Stepwise editing of a minibinder against ribosome-binding factor A

The starting design was a helical minibinder of 90 residues, modelled with its second, fourth and fifth helices against ribosome-binding factor A from a Clostridia bacterium. All structures and binding effects described here were predictions, and experiments might show otherwise.

Target sequence: MPNIDRVNSELQKHISEIIMHELRDPRLCGILTVIEVRTTNDLSYARVHVSYYGDEDKRKAVFDALKSSVNYIRRLLKTRVLLRNIPTLQIVEDTSAEYSVRISKIIDEATKNLKDDENI

Starting binder sequence: SSFMARLFERVMDYIRRKDYQRAVQLLMENADYLDRNKGEVREAFEEIKSRYRSPARKEAFDQILEEYMRNENPLENIFLIVGFLKKILQ

Computed backbone of the complex, before any changes:
Amino acid sequence: MPNIDRVNSELQKHISEIIMHELRDPRLCGILTVIEVRTTNDLSYARVHVSYYGDEDKRKAVFDALKSSVNYIRRLLKTRVLLRNIPTLQIVEDTSAEYSVRISKIIDEATKNLKDDENI
Amino acid sequence: SSFMARLFERVMDYIRRKDYQRAVQLLMENADYLDRNKGEVREAFEEIKSRYRSPARKEAFDQILEEYMRNENPLENIFLIVGFLKKILQ
Repeated sequence: MPNIDRVNSELQKHISEIIMHELRDPRLCGILTVIEVRTTNDLSYARVHVSYYGDEDKRKAVFDALKSSVNYIRRLLKTRVLLRNIPTLQIVEDTSAEYSVRISKIIDEATKNLKDDENI
Repeated sequence: SSFMARLFERVMDYIRRKDYQRAVQLLMENADYLDRNKGEVREAFEEIKSRYRSPARKEAFDQILEEYMRNENPLENIFLIVGFLKKILQ
């Protein structure tokens, strides 16, 4: 039986690639990052922790789209990972909005004057 | 460093193509190296900064670099890099 840490790592890698390149739902925007995957030892369930960096007023729609895609993601995983059972996926929103807001404000403040420079 | 310079060129190429998730993934794959080699990150930023004549852009690089050096959270620093370069390159 594969080590559960290796299972989590393989799932994290392939789920990240699917989210980045295989989902076509128009509600998906911003940067979605799979922070970690926690799979039960019997491979029945996996919690997929996802961070979102982008417009906060779009966060709900983005995670609704991602959650509606879990069965499609699981079907793609069946062809991409060598596991005896592909777990049922549960999307868990990383609610560290505090650092997203803080980082965004730092970037906005640092780049506030760029428009004036570009129009010379 | 040749490696850090090439890493940042690859990240910027992804950002120019609007493949921000690939840019983040590439930085995450190298997170330990980035965190242990912040001096090389400074050198890469200074080189990229040198491509611009605009004082506003140069100041933006300085402000972002200052936060990068102060901040201890590697994931936050990766978002800082990608979010900033997204604004600068577009």

Binder helix 2 lay against target M20 and H21 and the strand residues I31 and T33. Helix 4 followed a long target helix from R102 to E118, while helix 5 bridged that helix and the strand residues I35 and Y53. Each step edited the best design so far, called the reference, and was compared with it.

The first step, Q21N, shortened a helix 2 glutamine that touched target M20 and I31 and hydrogen-bonded to the backbone of G30. In a word, the predicted effect was neutral, and the edit was not kept. Asparagine retained the nonpolar contacts and bonded to the backbone of target L32 instead, apparently an even exchange.

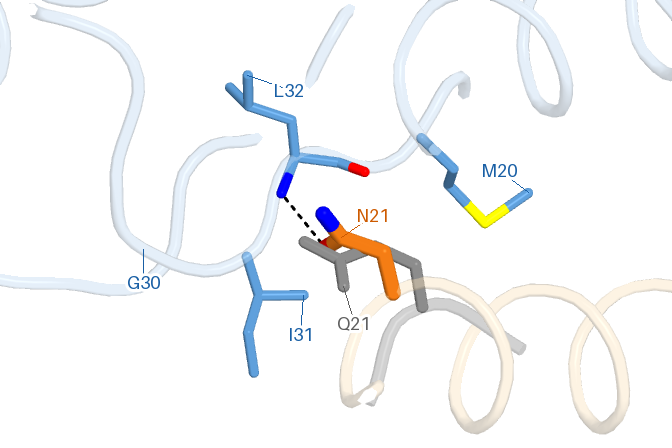
Q21N near target M20, G30, I31 and L32, with the old side chain gray, the new one orange and target residues blue. Each close-up shows one of several predicted models, with close polar atoms joined by dashes; the discussion ignores those that don't recur across predictions.

Step 2 made I64H/E67P/F84I. In helix 4, I64 had rested on target I107 and A110, and E67 had paired with target R102 and touched I106; in helix 5, F84 had met target T111. The variant's affinity was estimated to be far below that of the reference, and it was discarded. It could not be placed reliably on the target. Proline may have disrupted helix 4, and histidine may have suited the nonpolar surface poorly, but neither was tested alone.

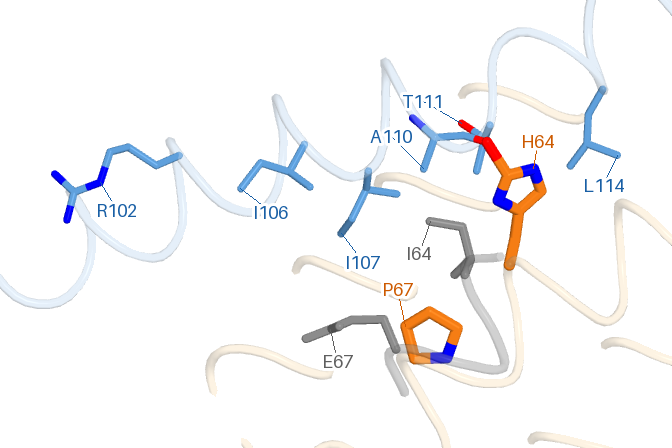
I64H/E67P with target R102, I106, I107 and A110.

Step 3, Q21F, put an aromatic ring in place of the glutamine beside target M20, G30 and I31. The computed verdict was essentially unchanged binding, so the reference stood. Phenylalanine kept only the contact with M20, while binder F79 gained one with target S51. The glutamine's hydrogen bond therefore seemed dispensable.

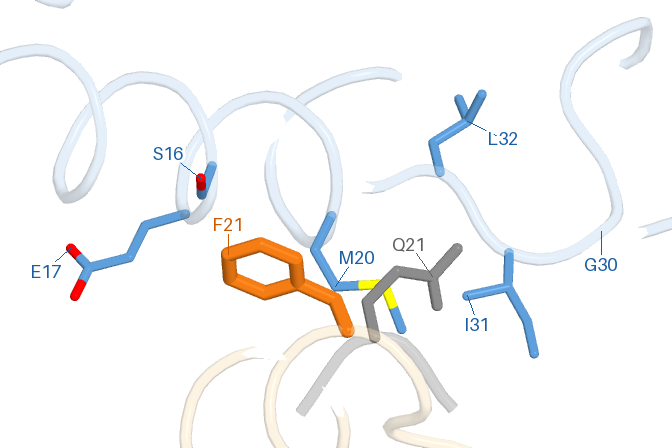
Q21F with target S16, E17, M20 and I31.

Step 4 replaced the same glutamine through Q21H. Introducing histidine left the predicted affinity about where it was, and glutamine stayed. The new ring touched target M20 and preserved the bond to the G30 backbone but lost I31, and binder F79 lost touch with target Y99. Position 21 appeared to accept quite different shapes.

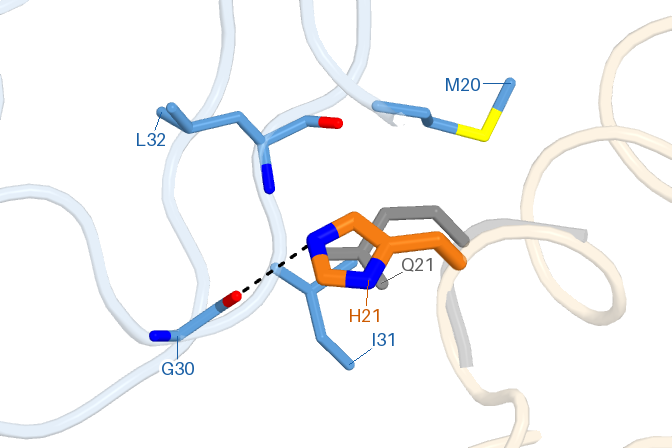
Q21H with target M20, G30, I31 and L32.

Step 5 combined R57V/R70S/L80F. In helix 4, R57 had touched target L114 and formed a salt bridge with E118, and R70 had sat near the like charge of target R102; L80 in helix 5 had met target I103 and I107. In the model, the variant looked about even with the reference and was not adopted. V57 kept only L114, S70 made no lasting contact, and F80 added target I106. Binder E67 also lost its salt bridge to R102. Reduced repulsion and broader packing may have offset the lost charge pairs.

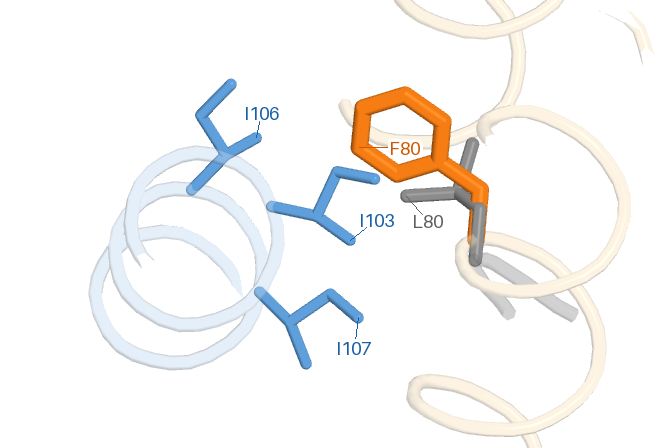
L80F with target I103, I106 and I107.

Step 6, Q21S/F79Y, changed the glutamine beside target M20, G30 and I31 along with a helix 5 phenylalanine lying against target Y53 and Y99. Put simply, predicted binding was better, and this design became the reference. S21 touched only M20. Y79 kept its aromatic neighbours and formed hydrogen bonds to target T33 and S51. Tyrosine plausibly suited a site where rings and hydroxyl groups lay together, although this step alone could not separate the edits.

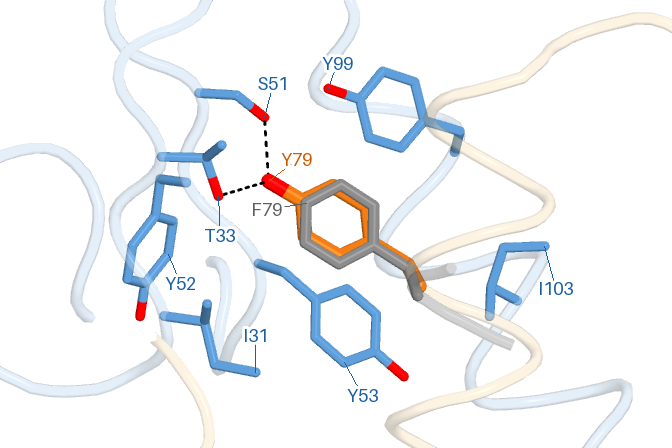
F79Y with target T33, S51, Y53 and Y99.

Step 7 made D19L/L75Q/L80Q. The loop residue D19 had grazed target H21, while in helix 5 L75 had contacted target I35, and L80 target I103 and I107. Estimated affinity fell far below that of the reference, and the edits were dropped. L19 found no stable partner, Q75 still met I35, and Q80 only skimmed target I103, I106 and I107. Polar amides were probably poor substitutes for leucine among these isoleucines.

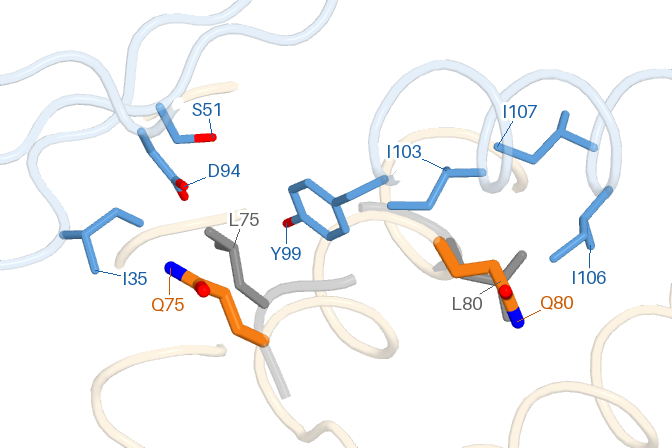
L75Q/L80Q with target I35, Y99, I103, I106 and I107.

Step 8 introduced A56S/E76Y/K87R. A56 in helix 4 had touched target N113 and L114. In helix 5, E76 had met target Y99 and I103 and paired with R102, and K87 had met target I107 and T111 and paired with D108. The verdict was improved predicted binding, and all three edits were carried forward.

S56 added hydrogen bonds to target D117 and the backbone of N113. Y76 lay against Y99, R102 and I103, exchanging the salt bridge for a hydrogen bond to R102, and R87 kept the lysine's contacts while adding a hydrogen bond to T111. Elsewhere, binder N73 bonded to target Y99 and binder L80 lost its contacts. The added hydrogen bonds along the target helix may explain the gain, but no single edit could be credited.

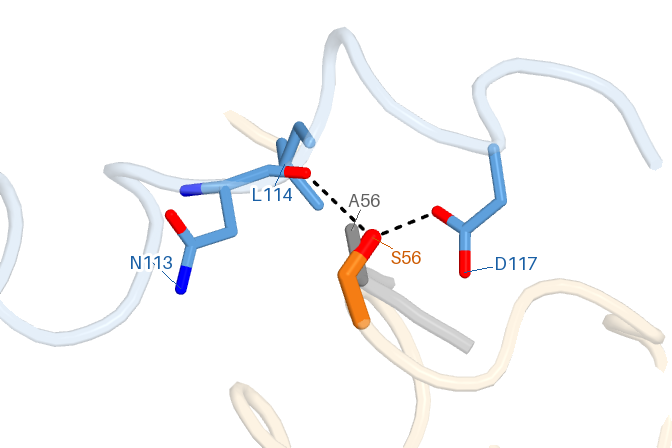
A56S with target N113, L114 and D117.

Step 9, G83F, replaced a helix 5 glycine that had scarcely reached target Y53 and I107. Introducing phenylalanine raised the predicted affinity, and the variant became the reference. The ring settled against target I31 and Y53, while binder Y20 gave up its own contact with I31. The edit probably filled a nonpolar space left open by glycine, and it may also have steadied the helix.

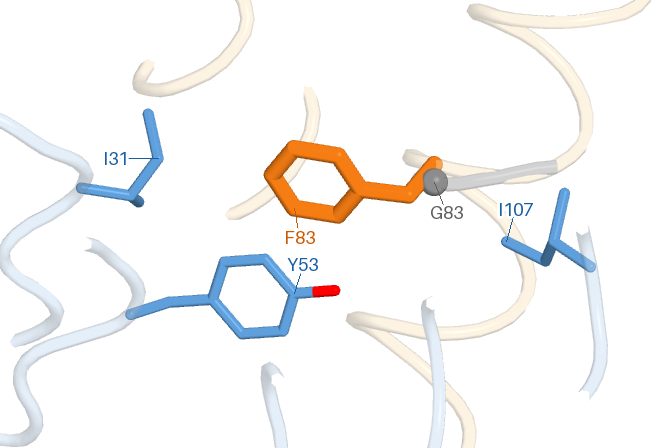
G83F with target I31, Y53 and I107.

Step 10 made Y76E/Y79L/R87K in helix 5. Y76 had engaged target Y99, R102 and I103; Y79, target T33, S51, Y53 and Y99; and R87, target I107, D108 and T111. As modelled, the variant looked like a large setback and was rejected. E76 and K87 resumed their original contacts, but L79 only brushed Y99 and I103. Leucine offered neither a ring nor a hydroxyl, which likely mattered, though the reversions could have contributed.

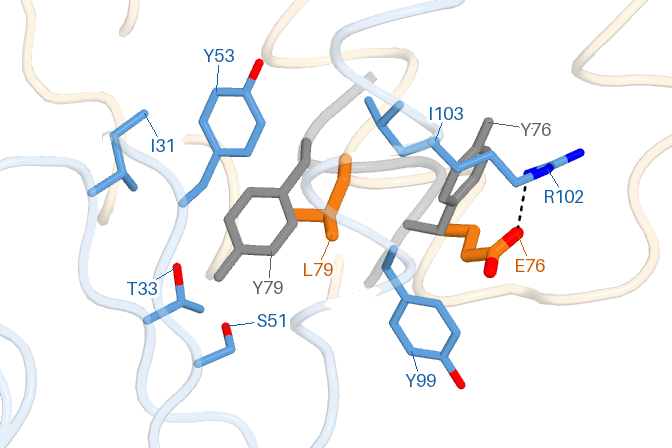
Y76E/Y79L with target T33, S51, Y53, Y99, R102 and I103.

Step 11, R87E, reversed the charge of the arginine that paired with target D108, bonded to T111 and lay along I107. The predicted effect was, in short, neutral, and arginine was retained. Glutamate lost the salt bridge and hydrogen bond but still touched I107 and T111. This suggested that the polar interactions at position 87 contributed little, however favorable they looked.

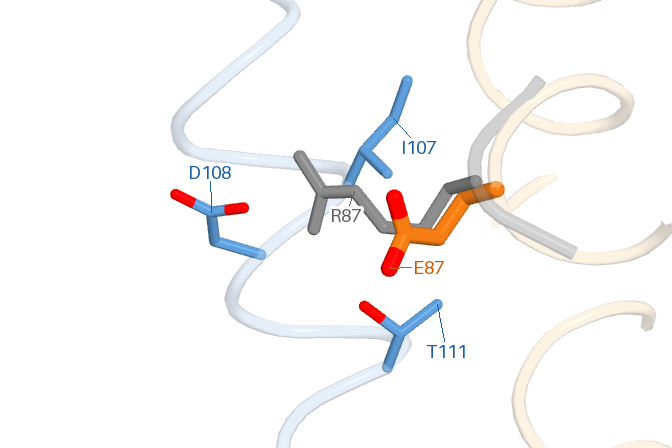
R87E with target I107, D108 and T111.

Step 12, Y79F, removed only the hydroxyl from the tyrosine that bonded to target T33 and S51 and rested against Y53 and Y99. The variant's affinity was estimated to be much lower than that of the reference, so tyrosine stayed. Phenylalanine made only faint contact with these residues. By isolating the hydroxyl, this edit suggested that its hydrogen bonds also seated the ring, and that F79Y had supplied the gain in step 6.

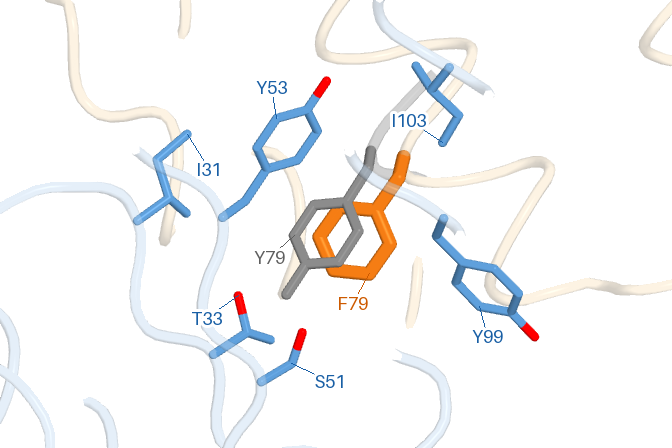
Y79F with target T33, S51, Y53 and Y99.

Step 13, A31R, lengthened a helix 2 residue that had no consistent contact with the target. The computed verdict was improved binding, and the edit entered the reference. Arginine hydrogen-bonded to the backbone of target I35, and binder I88 gained a contact with target L114. The long side chain presumably brought a donor to a strand beyond the reach of alanine.

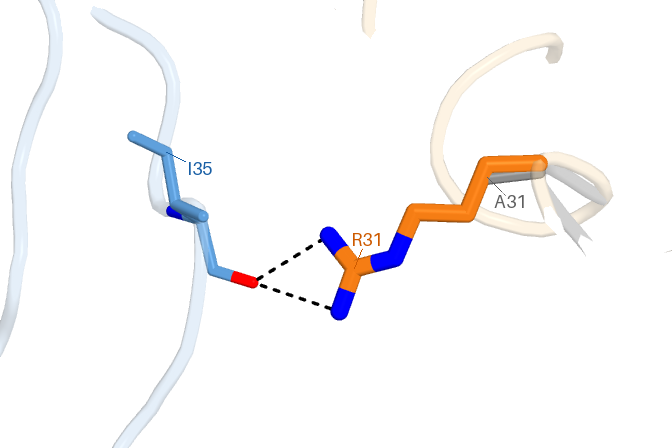
A31R with target I35.

Step 14 combined R31W/N73Y/R87W. R31 had bonded to the target I35 backbone and the loop residue N73 to target Y99, while R87 had engaged target I107, D108 and T111. Introducing these aromatic residues sharply lowered the predicted affinity, and none was kept. W31 had no lasting partner, Y73 hardly met Y99, and W87 lay on target I107, T111 and L114. Since step 11 had shown the polar contacts of R87 to be dispensable, the lost bonds at 31 and 73 or the added bulk were likelier causes.

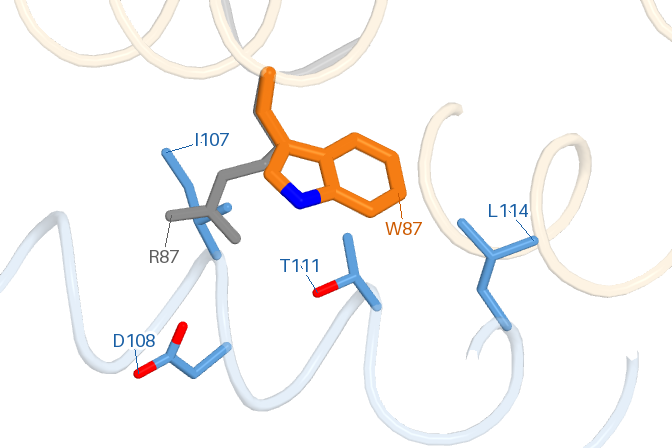
R87W with target I107, D108, T111 and L114.

Step 15 made S56T/Y76A/F84V. S56 had touched target N113 and L114 and bonded to D117, Y76 had covered target Y99, R102 and I103, and F84 had rested on target I107 and T111. In the prediction, the variant looked far weaker, and the reference was unchanged. T56 and V84 held no stable contacts, A76 reached only I103, and binder R57 lost its salt bridge to target E118. Shrinking both aromatic side chains may have loosened the hold on the long target helix, though the threonine's share could not be separated.

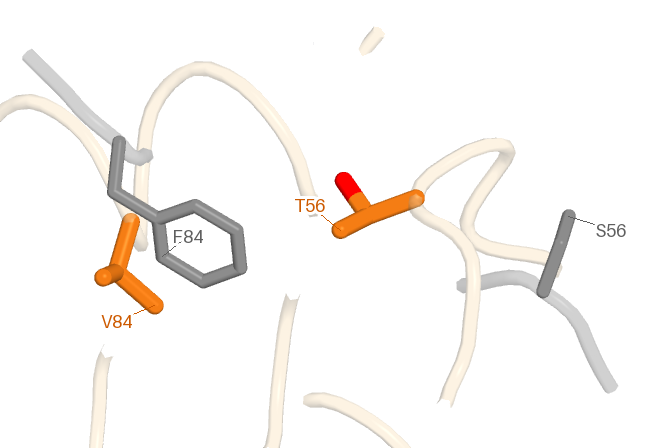
S56T/F84V, with the old binder laid onto the new pose.

Step 16, Y79A, cut the tyrosine among target T33, S51, Y53 and Y99 back to a methyl group. In brief, predicted binding was much worse, and the edit was discarded. Alanine touched only Y53, and binder R31 lost its bond to target I35. Together with the leucine and phenylalanine variants, this suggested that the site needed a side chain able to carry a hydroxyl to T33 and S51.

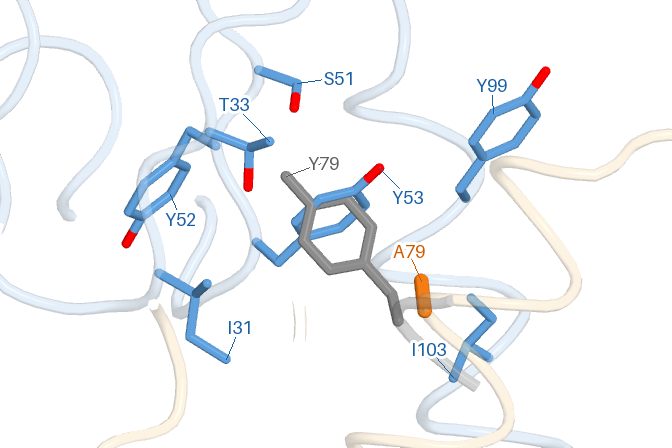
Y79A with target T33, S51, Y53 and Y99.

Step 17, S21A, removed the hydroxyl from the helix 2 serine that touched target M20. Estimated affinity was close to that of the reference, and serine remained. Alanine met both M20 and target I31, while binder V24 lost its contact with I31. As before, little seemed to depend on the side chain at this position.

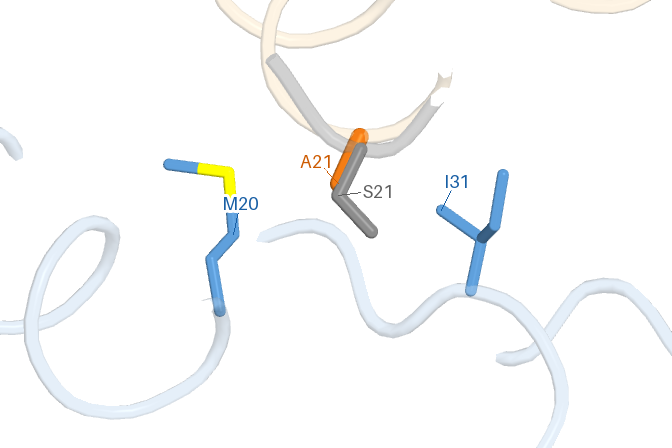
S21A with target M20 and I31.

Step 18 made I64N/N73G/R87Y. I64 had lain against target I107 and A110, N73 had bonded to target Y99, and R87 had engaged target I107, D108 and T111. The verdict was greatly reduced predicted binding, and the edits were rejected. No dependable arrangement of the complex emerged, so contacts could not explain the result. As in step 2, a more polar residue at 64 may have spoiled a nonpolar patch, but on both occasions other edits accompanied it.

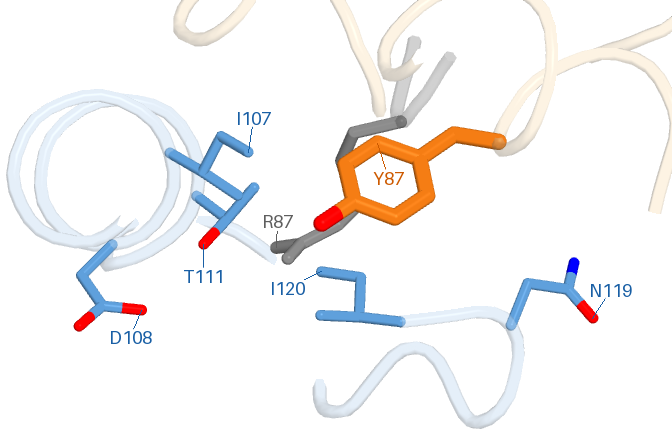
R87Y with target I107, D108, T111, N119 and I120.

The best design overall was the reference established in step 13, which carried Q21S/A31R/A56S/E76Y/F79Y/G83F/K87R. Its predicted binding was far better than that of the starting design, and its interface was modelled with confidence.

Final binder sequence: SSFMARLFERVMDYIRRKDYSRAVQLLMENRDYLDRNKGEVREAFEEIKSRYRSPSRKEAFDQILEEYMRNENPLYNIYLIVFFLKRILQ

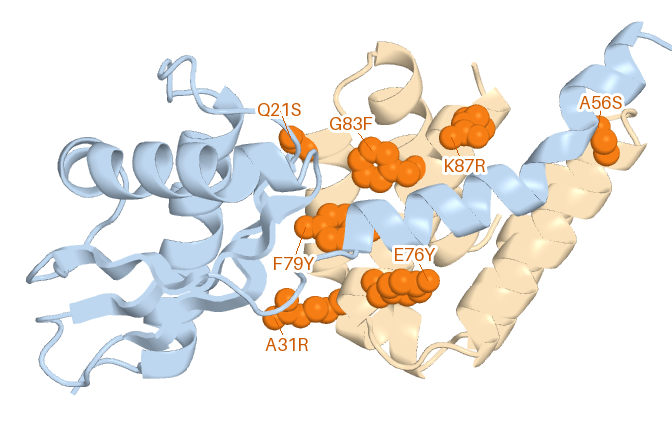
The whole final complex, with the target pale blue, the binder pale orange and side chains that differ from the start shown as orange spheres.

Taken together, the predictions favored an aromatic face on binder helix 5, spanning the target's strands and long helix. The clearest preference was for tyrosine at 79, with its ring against target Y53 and Y99 and its hydroxyl bonded to T33 and S51. Single edits also supported phenylalanine at 83, against target I31 and Y53, and arginine at 31 in helix 2, reaching the target I35 backbone. Evidence from combined edits alone pointed to aromatic residues at 76 and 84, nonpolar ones at 64, 75 and 80, and small hydrogen-bonding residues at 56 and 73, facing target D117 and Y99 respectively.

Binder position 21 tolerated every residue tried, and position 87 accepted either charge, although aromatic residues there appeared only in combinations predicted to bind much more weakly. The predictions argued most directly against removing the hydroxyl or ring at 79. With less certainty, they also disfavored proline within helix 4, smaller side chains at 76 and 84, bulky rings at 31 and 73, and polar replacements for the leucines and isoleucine that faced the target's nonpolar surface.